The binder in this run covered a mostly helical patch, with adjoining loops, on an HTH arsR-type domain-containing protein from Actinomycetes. Oily side chains made up much of that surface, mixed with a few polar ones and some exposed backbone.

The target: MSAAVTTPSRTIPADVLAASELLTALAFPLRLSIVALLDEHGSRCVHQLVDALGVPQPLVSQHLRVLRGAGLVTGVRRHREVDYRLVDGHVAHIVRDAIAHAGHRGTAAHPESTAHRENPEENA

The starting binder, a 114-residue nanobody: QVQLQESGGGLVQAGGSLRLSCAASGSVSSLSLMGWYRQAPGKQREFVAISYGDDTLYAGSVKGRFTISRDNAKNTVYLQMNSLEPEDTAVYYCNVFGFLPHYWGQGTQVTVSA

Co-folded model of the target and the binder:
């Protein structure tokens, strides 16, 4: 005998849930900083991140595992080390905008960027 | 945006104890990484201990002898240093990891005599 029919009237769209998980993975100062460095340099190994961030290697490695598990960072093994990079440009834009927004209190004008206008019709 | 005030350094004989404290003010929260680094003469600054969330991390050379603790209500971190050795002699710096950059205290001298 089959089970009773269920009504999933409160299902959150999958993209919204995935976005929530992405933001959760980014909601830590060290992880935001790792993403910002990977965006700036393209790729970095753990030692380069340790040198730039000034925090212990086990902590950097732990937070890289969180970012990789969330699908935001990928690693490629090269000889005796792993080179990390962001999986796409969307992650970079999210973090860049969050940092820029937090910094606007000291600046009247928004940072000008002529590098990329994704969609000229997108206003918000 | 973060200001750090350190205290508790001094001169102590080997085997003795000291407790350092560091009060942070400004843009600091319970999510901020707070901890201690040290620099001996002629050496590079090295990690000692860090508190983050409910977790801690210690350098191998101090594990078992030093204990970091944190009072989030006061944004204050403490370093209890027991069984001190002459090799622990250094300037101890309080550190708060900001969102690029780090914030550092002025340092407090710890001198352990034989």
């Amino acid at each position: 005998m089959s089970a009773a029919v269920t009504t999933p009237s409160r299902t959150i769209p999958a993209d919204v849930l995935a976005a929530s998980e992405l933001l959760t993975a980014l909601a830590f100062p060290l992880r935001l900083s790792i993403v910002a460095l990977l965006d700036e340099h393209g790729s970095r190994c753990v030692h380069q991140l340790v040198d730039a961030l000034g925090v212990p290697q086990p902590l950097v490695s732990q937070h890289l595992r969180v970012l990789r598990g969330a699908g935001l960072v990928t690693g490629v093994r090269r000889h005796r080390e792993v080179d990390y990079r962001l999986v796409d440009g969307h992650v970079a834009h999210i973090v860049r905008d969050a940092i820029a927004h937090a910094g606007h209190r000291g600046t009247a004008a928004h940072p000008e960027s002529t590098a990329h206008r994704e969609n000229p019709e997108e206003n918000a | 945006q973060v200001q750090l005030q350190e205290s508790g350094g001094g001169l102590v004989q080997a085997g003795g104890s000291l407790r350092l404290s560091c009060a942070a003010s400004g843009s600091v929260s319970s999510l901020s990484l707070m901890g201690w680094y040290r620099q001996a003469p002629g050496k590079q600054r090295e990690f000692v201990a860090i508190s983050y969330g409910d977790d801690t991390l210690y350098a191998g050379s101090v594990k078992g002898r030093f204990t970091i603790s944190r009072d989030n209500a006061k944004n204050t971190v403490y370093l209890q240093m027991n069984s001190l050795e002459p090799e622990d002699t250094a300037v101890y710096y309080c550190n708060v990891f900001g969102f690029l950059p780090h914030y550092w205290g002025q340092g407090t001298q710890v001198t352990v005599s034989a």

Residues are numbered sequentially along each chain, not by an antibody scheme. Every structure and outcome here was computed, not measured. Each round mutated the best design so far, the incumbent, and was judged against it.

In round 1, grafting F97→L + F99→E onto the starting binder greatly loosened its predicted grip. In CDR3, F97 had nestled among target L30, S33, L53 and V55, while F99 lay against target S33. With both rings gone and a charge added, no reliable pose emerged.

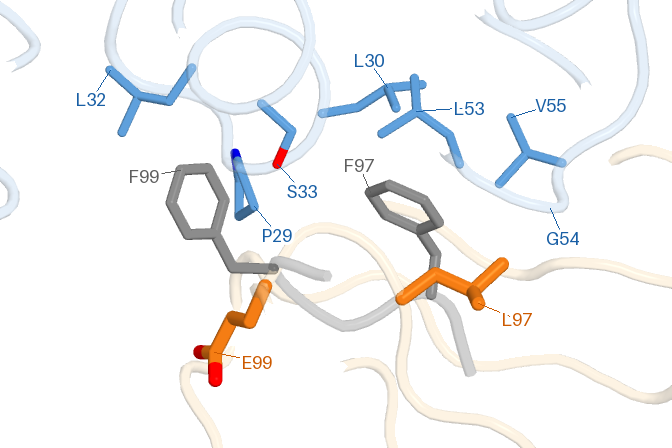
F97→L + F99→E near target L30, S33, L53 and V55, with old side chains gray, new ones orange and target residues blue. Here and below, any dashes link polar atoms that lie close in one sampled model; a bond that most other predictions lack is treated as absent in the text.

For L100→S + H102→L in round 2, the call was that predicted binding fell sharply. Binder L100 had only grazed target L53, but H102 had hydrogen-bonded to the backbone of target L53 and G54. A leucine side chain cannot do that, which may be why the placement became uncertain.

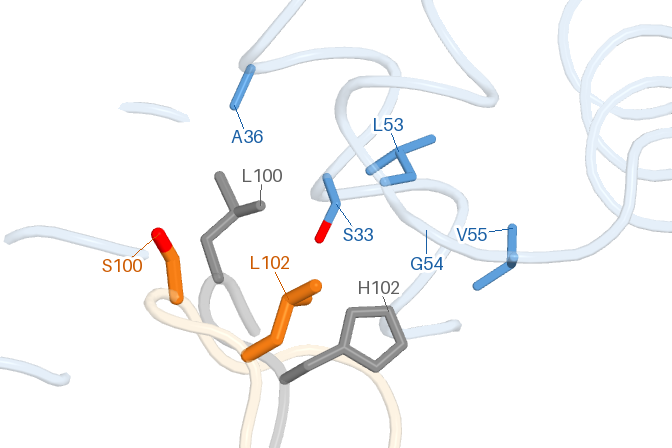
L100→S + H102→L, overlaid on the earlier pose, near target S33, L53 and G54.

Round 3's F97→Y + F99→L was expected to weaken binding severely. Tyrosine kept a ring at binder position 97 but brought a hydroxyl to a largely oily site, while leucine removed the ring beside target S33. Either could have cost the binder its well-defined pose.

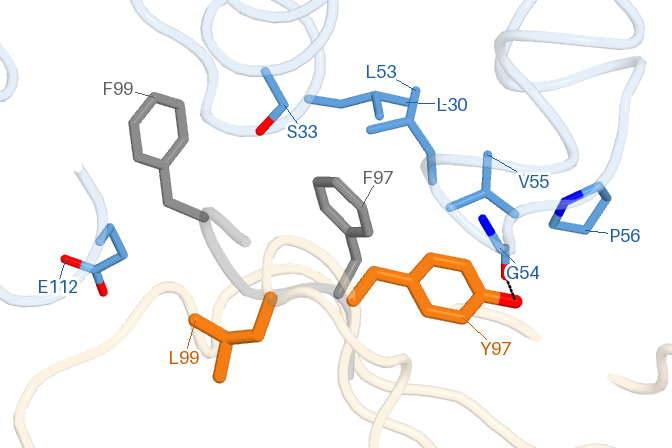
F97→Y + F99→L near target L30, S33, L53 and V55.

With I50→K + H102→F in round 4, we'd expect binding far weaker than the incumbent's. CDR2's I50 had brushed target L59, an unpromising neighbor for a charge, and phenylalanine could not reproduce the histidine's hydrogen bonds. The modelled placement was unreliable.

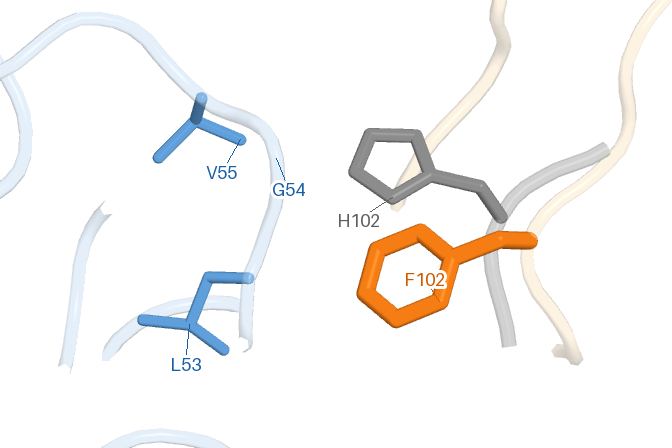
H102→F, overlaid on the earlier pose, beside target L53, G54 and V55.

Round 5's S32→N + G98→T variant gained predicted affinity and became the incumbent. Neither position, in CDR1 and CDR3 respectively, had touched the target consistently, and both now grazed target P29. Elsewhere, binder I50 settled against target P56 and L59, and binder Y52 against target Q62, suggesting an indirect benefit through better seating.

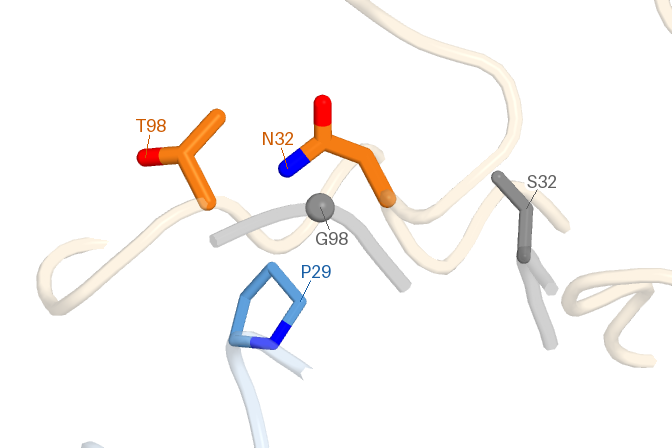
S32→N + G98→T beside target P29.

Adding L33→Y + Y52→L in round 6 greatly loosened the modelled grip. CDR1's L33 had rested on target F28, L30 and L59, while CDR2's Y52 had packed against target F28, L59 and Q62, hydrogen-bonding to the last. Crowding at 33 or lost polarity at 52 might explain why no clear pose remained.

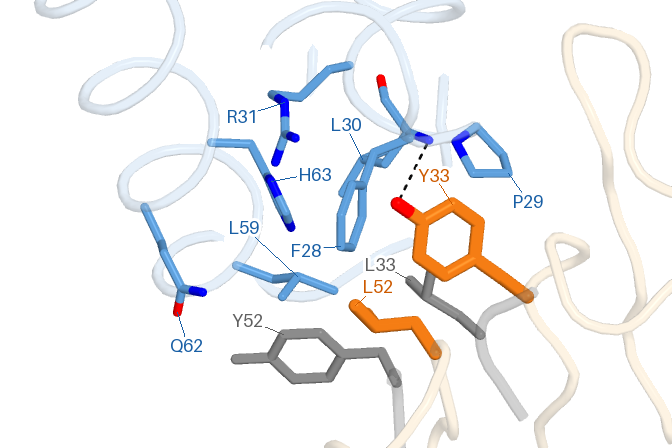
L33→Y + Y52→L near target F28, L30, L59 and Q62.

The prediction for T98→M + F99→I in round 7 was that binding went down. Methionine gave up threonine's light touch on target P29. Binder F99 had reached target S33, A36 and I99, whereas the shorter isoleucine met target P29 and L32 instead. Binder L33 also lost target L30.

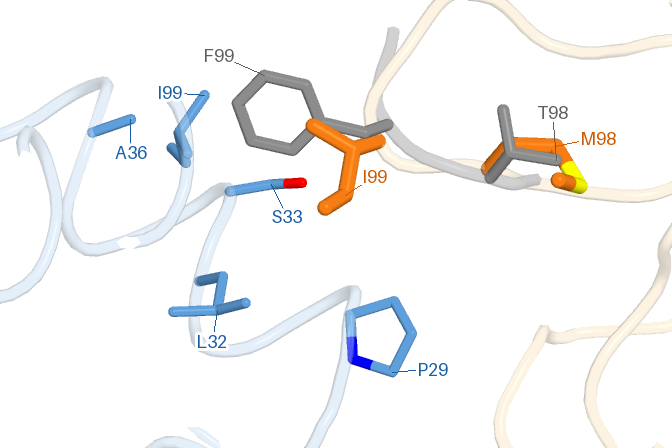
T98→M + F99→I near target P29, L32, S33, A36 and I99.

Round 8's F97→N + F99→L was expected to weaken binding drastically, and gave no dependable pose. Asparagine put a small polar group where a ring had met target L30, L53 and V55, and the neighboring ring at binder position 99 went too.

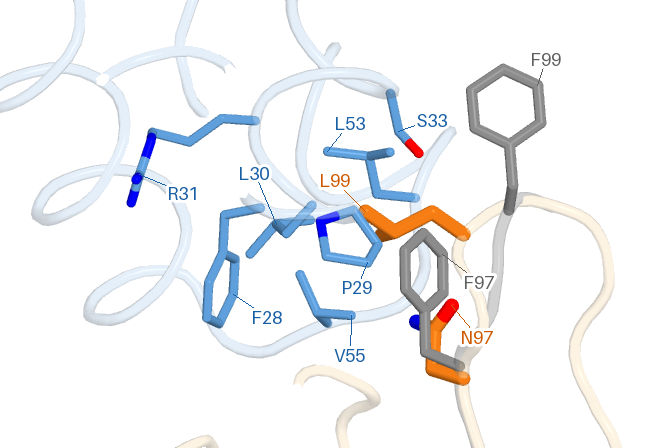
F97→N + F99→L, overlaid on the earlier pose, near target L30, S33, L53 and V55.

For L33→M + L57→F in round 9, we'd expect weaker binding than the incumbent's. Methionine kept leucine's partners and added target V55, but in CDR2, phenylalanine held target P56 and P58 while losing L59. Binder F99 gained target L32, yet binder L31 and Y52 lost packing on target F28 and Q62, respectively. Perhaps the larger side chains disturbed the fit.

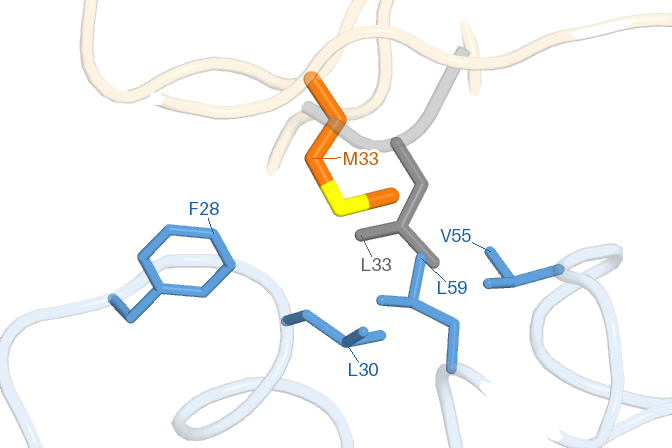
L33→M among target F28, L30, V55 and L59.

Round 10's F97→N + H102→R variant lost much of its predicted affinity and could not be placed with confidence. It replaced both the ring and the histidine that had held the target's L53–V55 stretch, so their costs could not be separated.

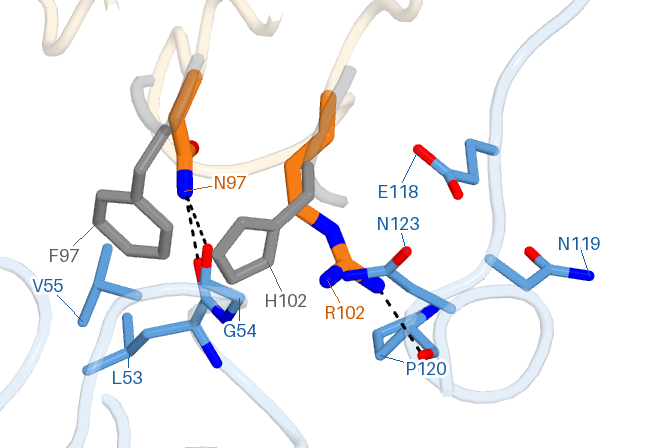
F97→N + H102→R near target L53, G54 and V55.

In round 11, putting L33→A + H102→K on the incumbent loosened its predicted grip badly, leaving the pose unresolved. Alanine offered less surface to target F28, L30 and L59. Lysine can donate hydrogen bonds, but may have been too long and flexible to replace histidine against the target backbone.

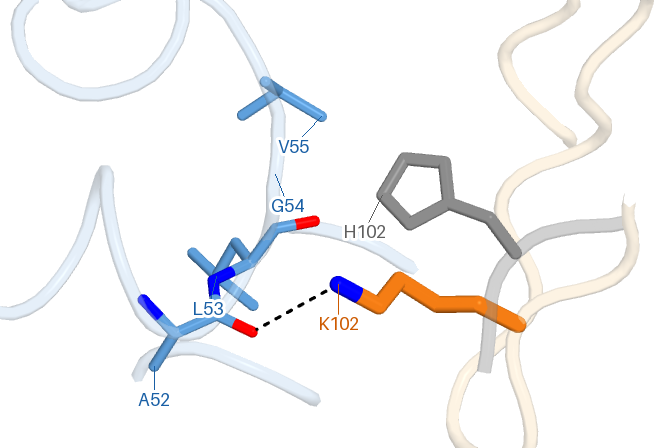
H102→K beside target L53, G54 and V55.

On L31→F + Y52→L in round 12, the computed verdict was that binding declined. In CDR1, phenylalanine kept leucine's contacts with target F28 and P29. Binder L52 retained target F28 and found H63, but lost L59 and the hydrogen bond to Q62, a plausible cost. Binder L33 also slipped off target L30.

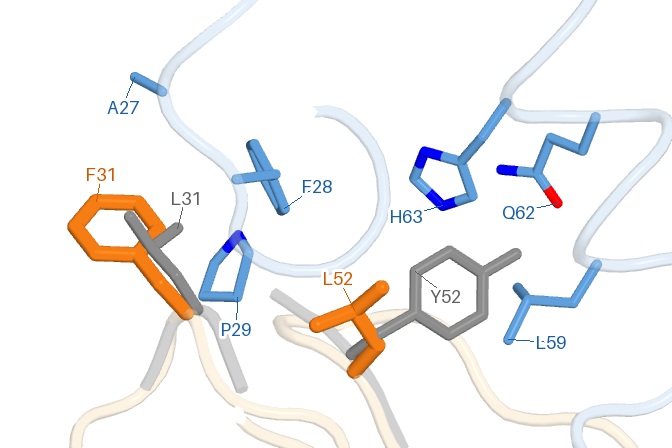
L31→F + Y52→L near target F28, P29, L59, Q62 and H63.

Round 13's L31→V + H102→N was expected to weaken binding. Valine still touched target F28 and P29, and asparagine preserved the hydrogen bonds to the backbone of target L53 and G54. Binder F97 gained target P29, while binder Y52 stopped packing on target Q62. These small shifts did not clearly explain the decline.

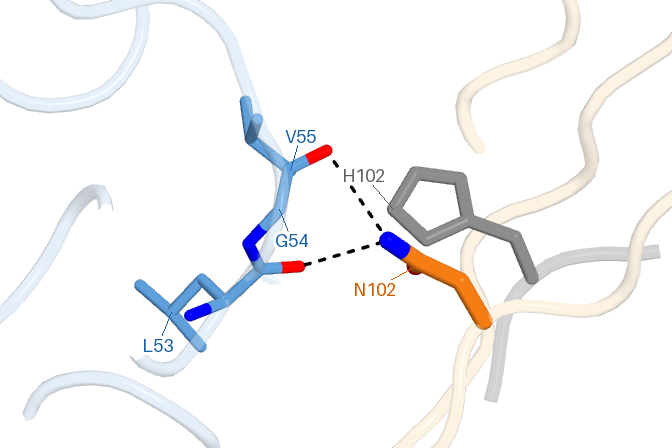
H102→N beside target L53, G54 and V55.

With L100→F + H102→E in round 14, we'd expect binding well below the incumbent's, and no trustworthy pose appeared. Binder L100, which had packed on target L53, grew bulkier. Charged glutamate cannot donate hydrogen bonds, making it a poor partner for the backbone carbonyls that histidine had probably engaged.

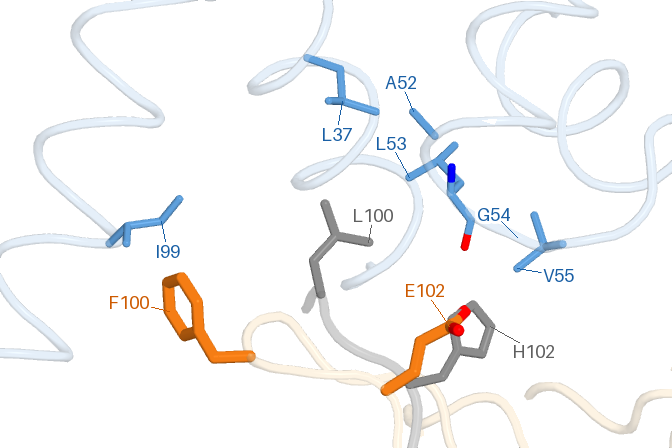
L100→F + H102→E, overlaid on the earlier pose, near target L37, L53 and G54.

Round 15's L33→P + Y52→E variant gained predicted affinity and took over as incumbent. Proline kept target L30 and L59, released F28, and may have stiffened CDR1. Glutamate stayed against target F28 but traded L59 and Q62 for packing and a hydrogen bond with H63. Binder D55 picked up the hydrogen bond to target Q62, though binder I50 lost target P56. The richer polar network could explain the gain, but neither mutation was tested alone.

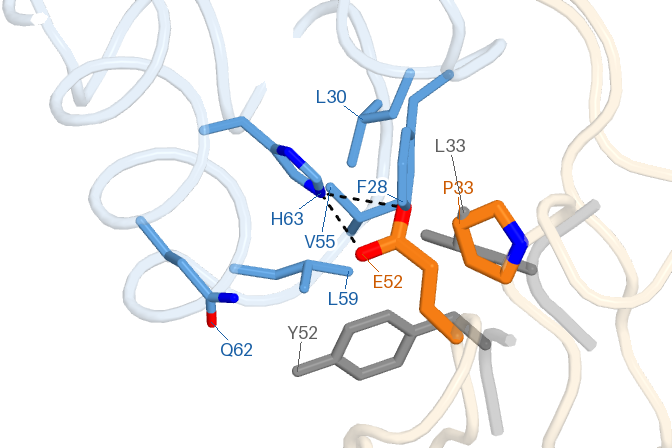
L33→P + Y52→E near target F28, L30, L59, Q62 and H63.

Grafting on L31→N + G53→A in round 16 left the predicted grip about the same, so the incumbent stayed. Asparagine kept leucine's contact with target F28 and hydrogen-bonded to the backbone of target A27. In CDR2, alanine reached target F28 where glycine had made no steady contact. The additions brought no clear net benefit.

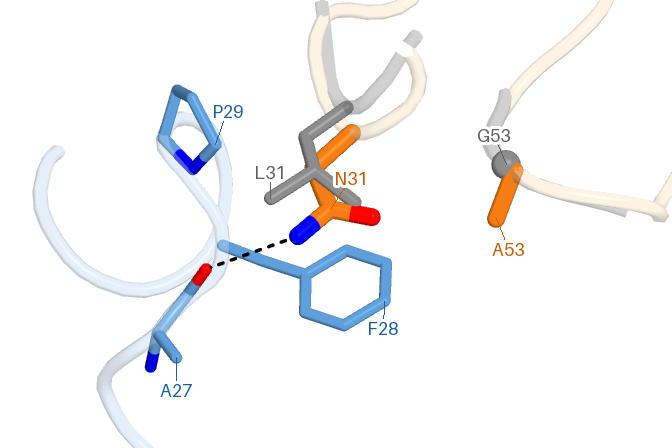
L31→N + G53→A near target A27, F28 and P29.

For L31→N + P101→K in round 17, the call was that predicted binding rose, making this the new incumbent. Binder N31 again engaged target A27 and F28. Neither proline nor lysine at CDR3 position 101 steadily touched the target, but the backbone of neighboring L100 gained a hydrogen bond to target S33, while binder H102 lost packing on target G54. Given round 16, removing the proline may have helped by letting the loop adjust.

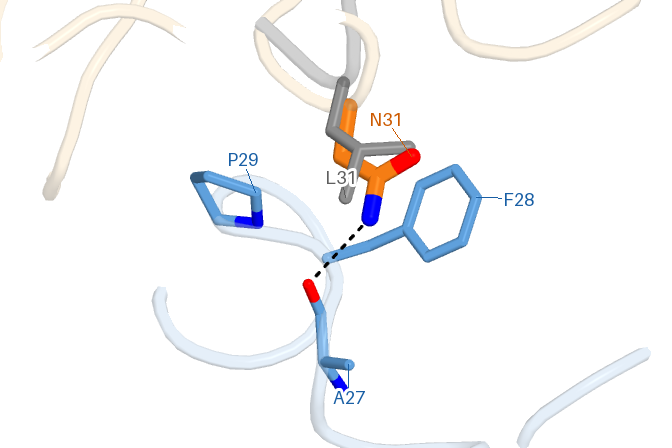
L31→N beside target A27, F28 and P29.

Round 18's E52→Q + L57→K was expected to weaken binding greatly. Glutamine kept target F28 and the hydrogen bond to target H63, but lost packing on that histidine. Lysine held target P58 and let go of P56. Losing the acid's charge or the leucine's oily cover could each have mattered.

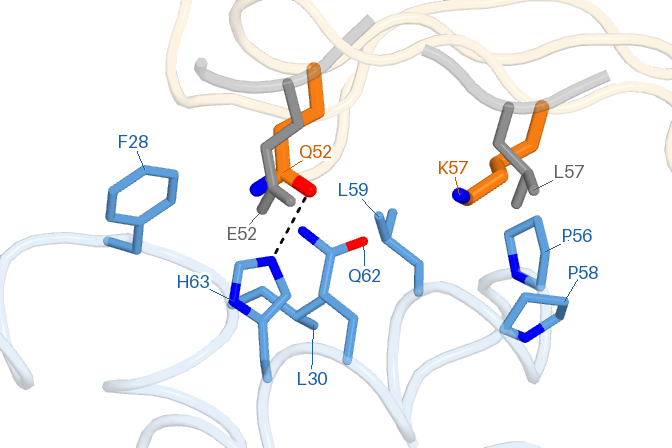
E52→Q + L57→K near target F28, P56, P58 and H63.

The best design came from round 17, carrying L31→N + S32→N + L33→P + Y52→E + G98→T + P101→K. Its modelled interface was confident, and it was predicted to bind far better than the starting nanobody.

Its sequence: QVQLQESGGGLVQAGGSLRLSCAASGSVSSNNPMGWYRQAPGKQREFVAISEGDDTLYAGSVKGRFTISRDNAKNTVYLQMNSLEPEDTAVYYCNVFTFLKHYWGQGTQVTVSA

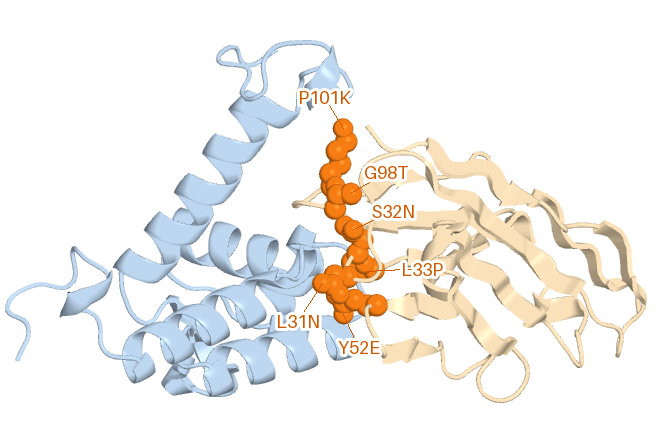
The whole final complex, with the target pale blue, the binder pale orange and side chains that differ from the start as orange spheres.

The predictions favored a hydrophobic center with well-placed polar groups around it, though paired mutations left individual credit uncertain. In the binder's CDR3, that meant phenylalanine at 97 against target L30, S33, L53 and V55, another at 99 against target L32, S33, A36 and I99, and leucine at 100 against target S33 and L37. Binder P33, F47, I50 and L57 covered the target's L30, P56, P58 and L59.

Around that center, binder H102 and framework Y37 hydrogen-bonded to the target backbone at L53–G54, and binder N31 did so at A27. Acidic side chains at binder positions 52 and 55 suited target H63 and Q62.

The predictions argued against replacing binder F97, F99 or H102, since every variant that did so fared worse. Variants with leucine at binder position 52, bulkier side chains at 33 or 57, or lysine at 50 or 57 were also disfavored.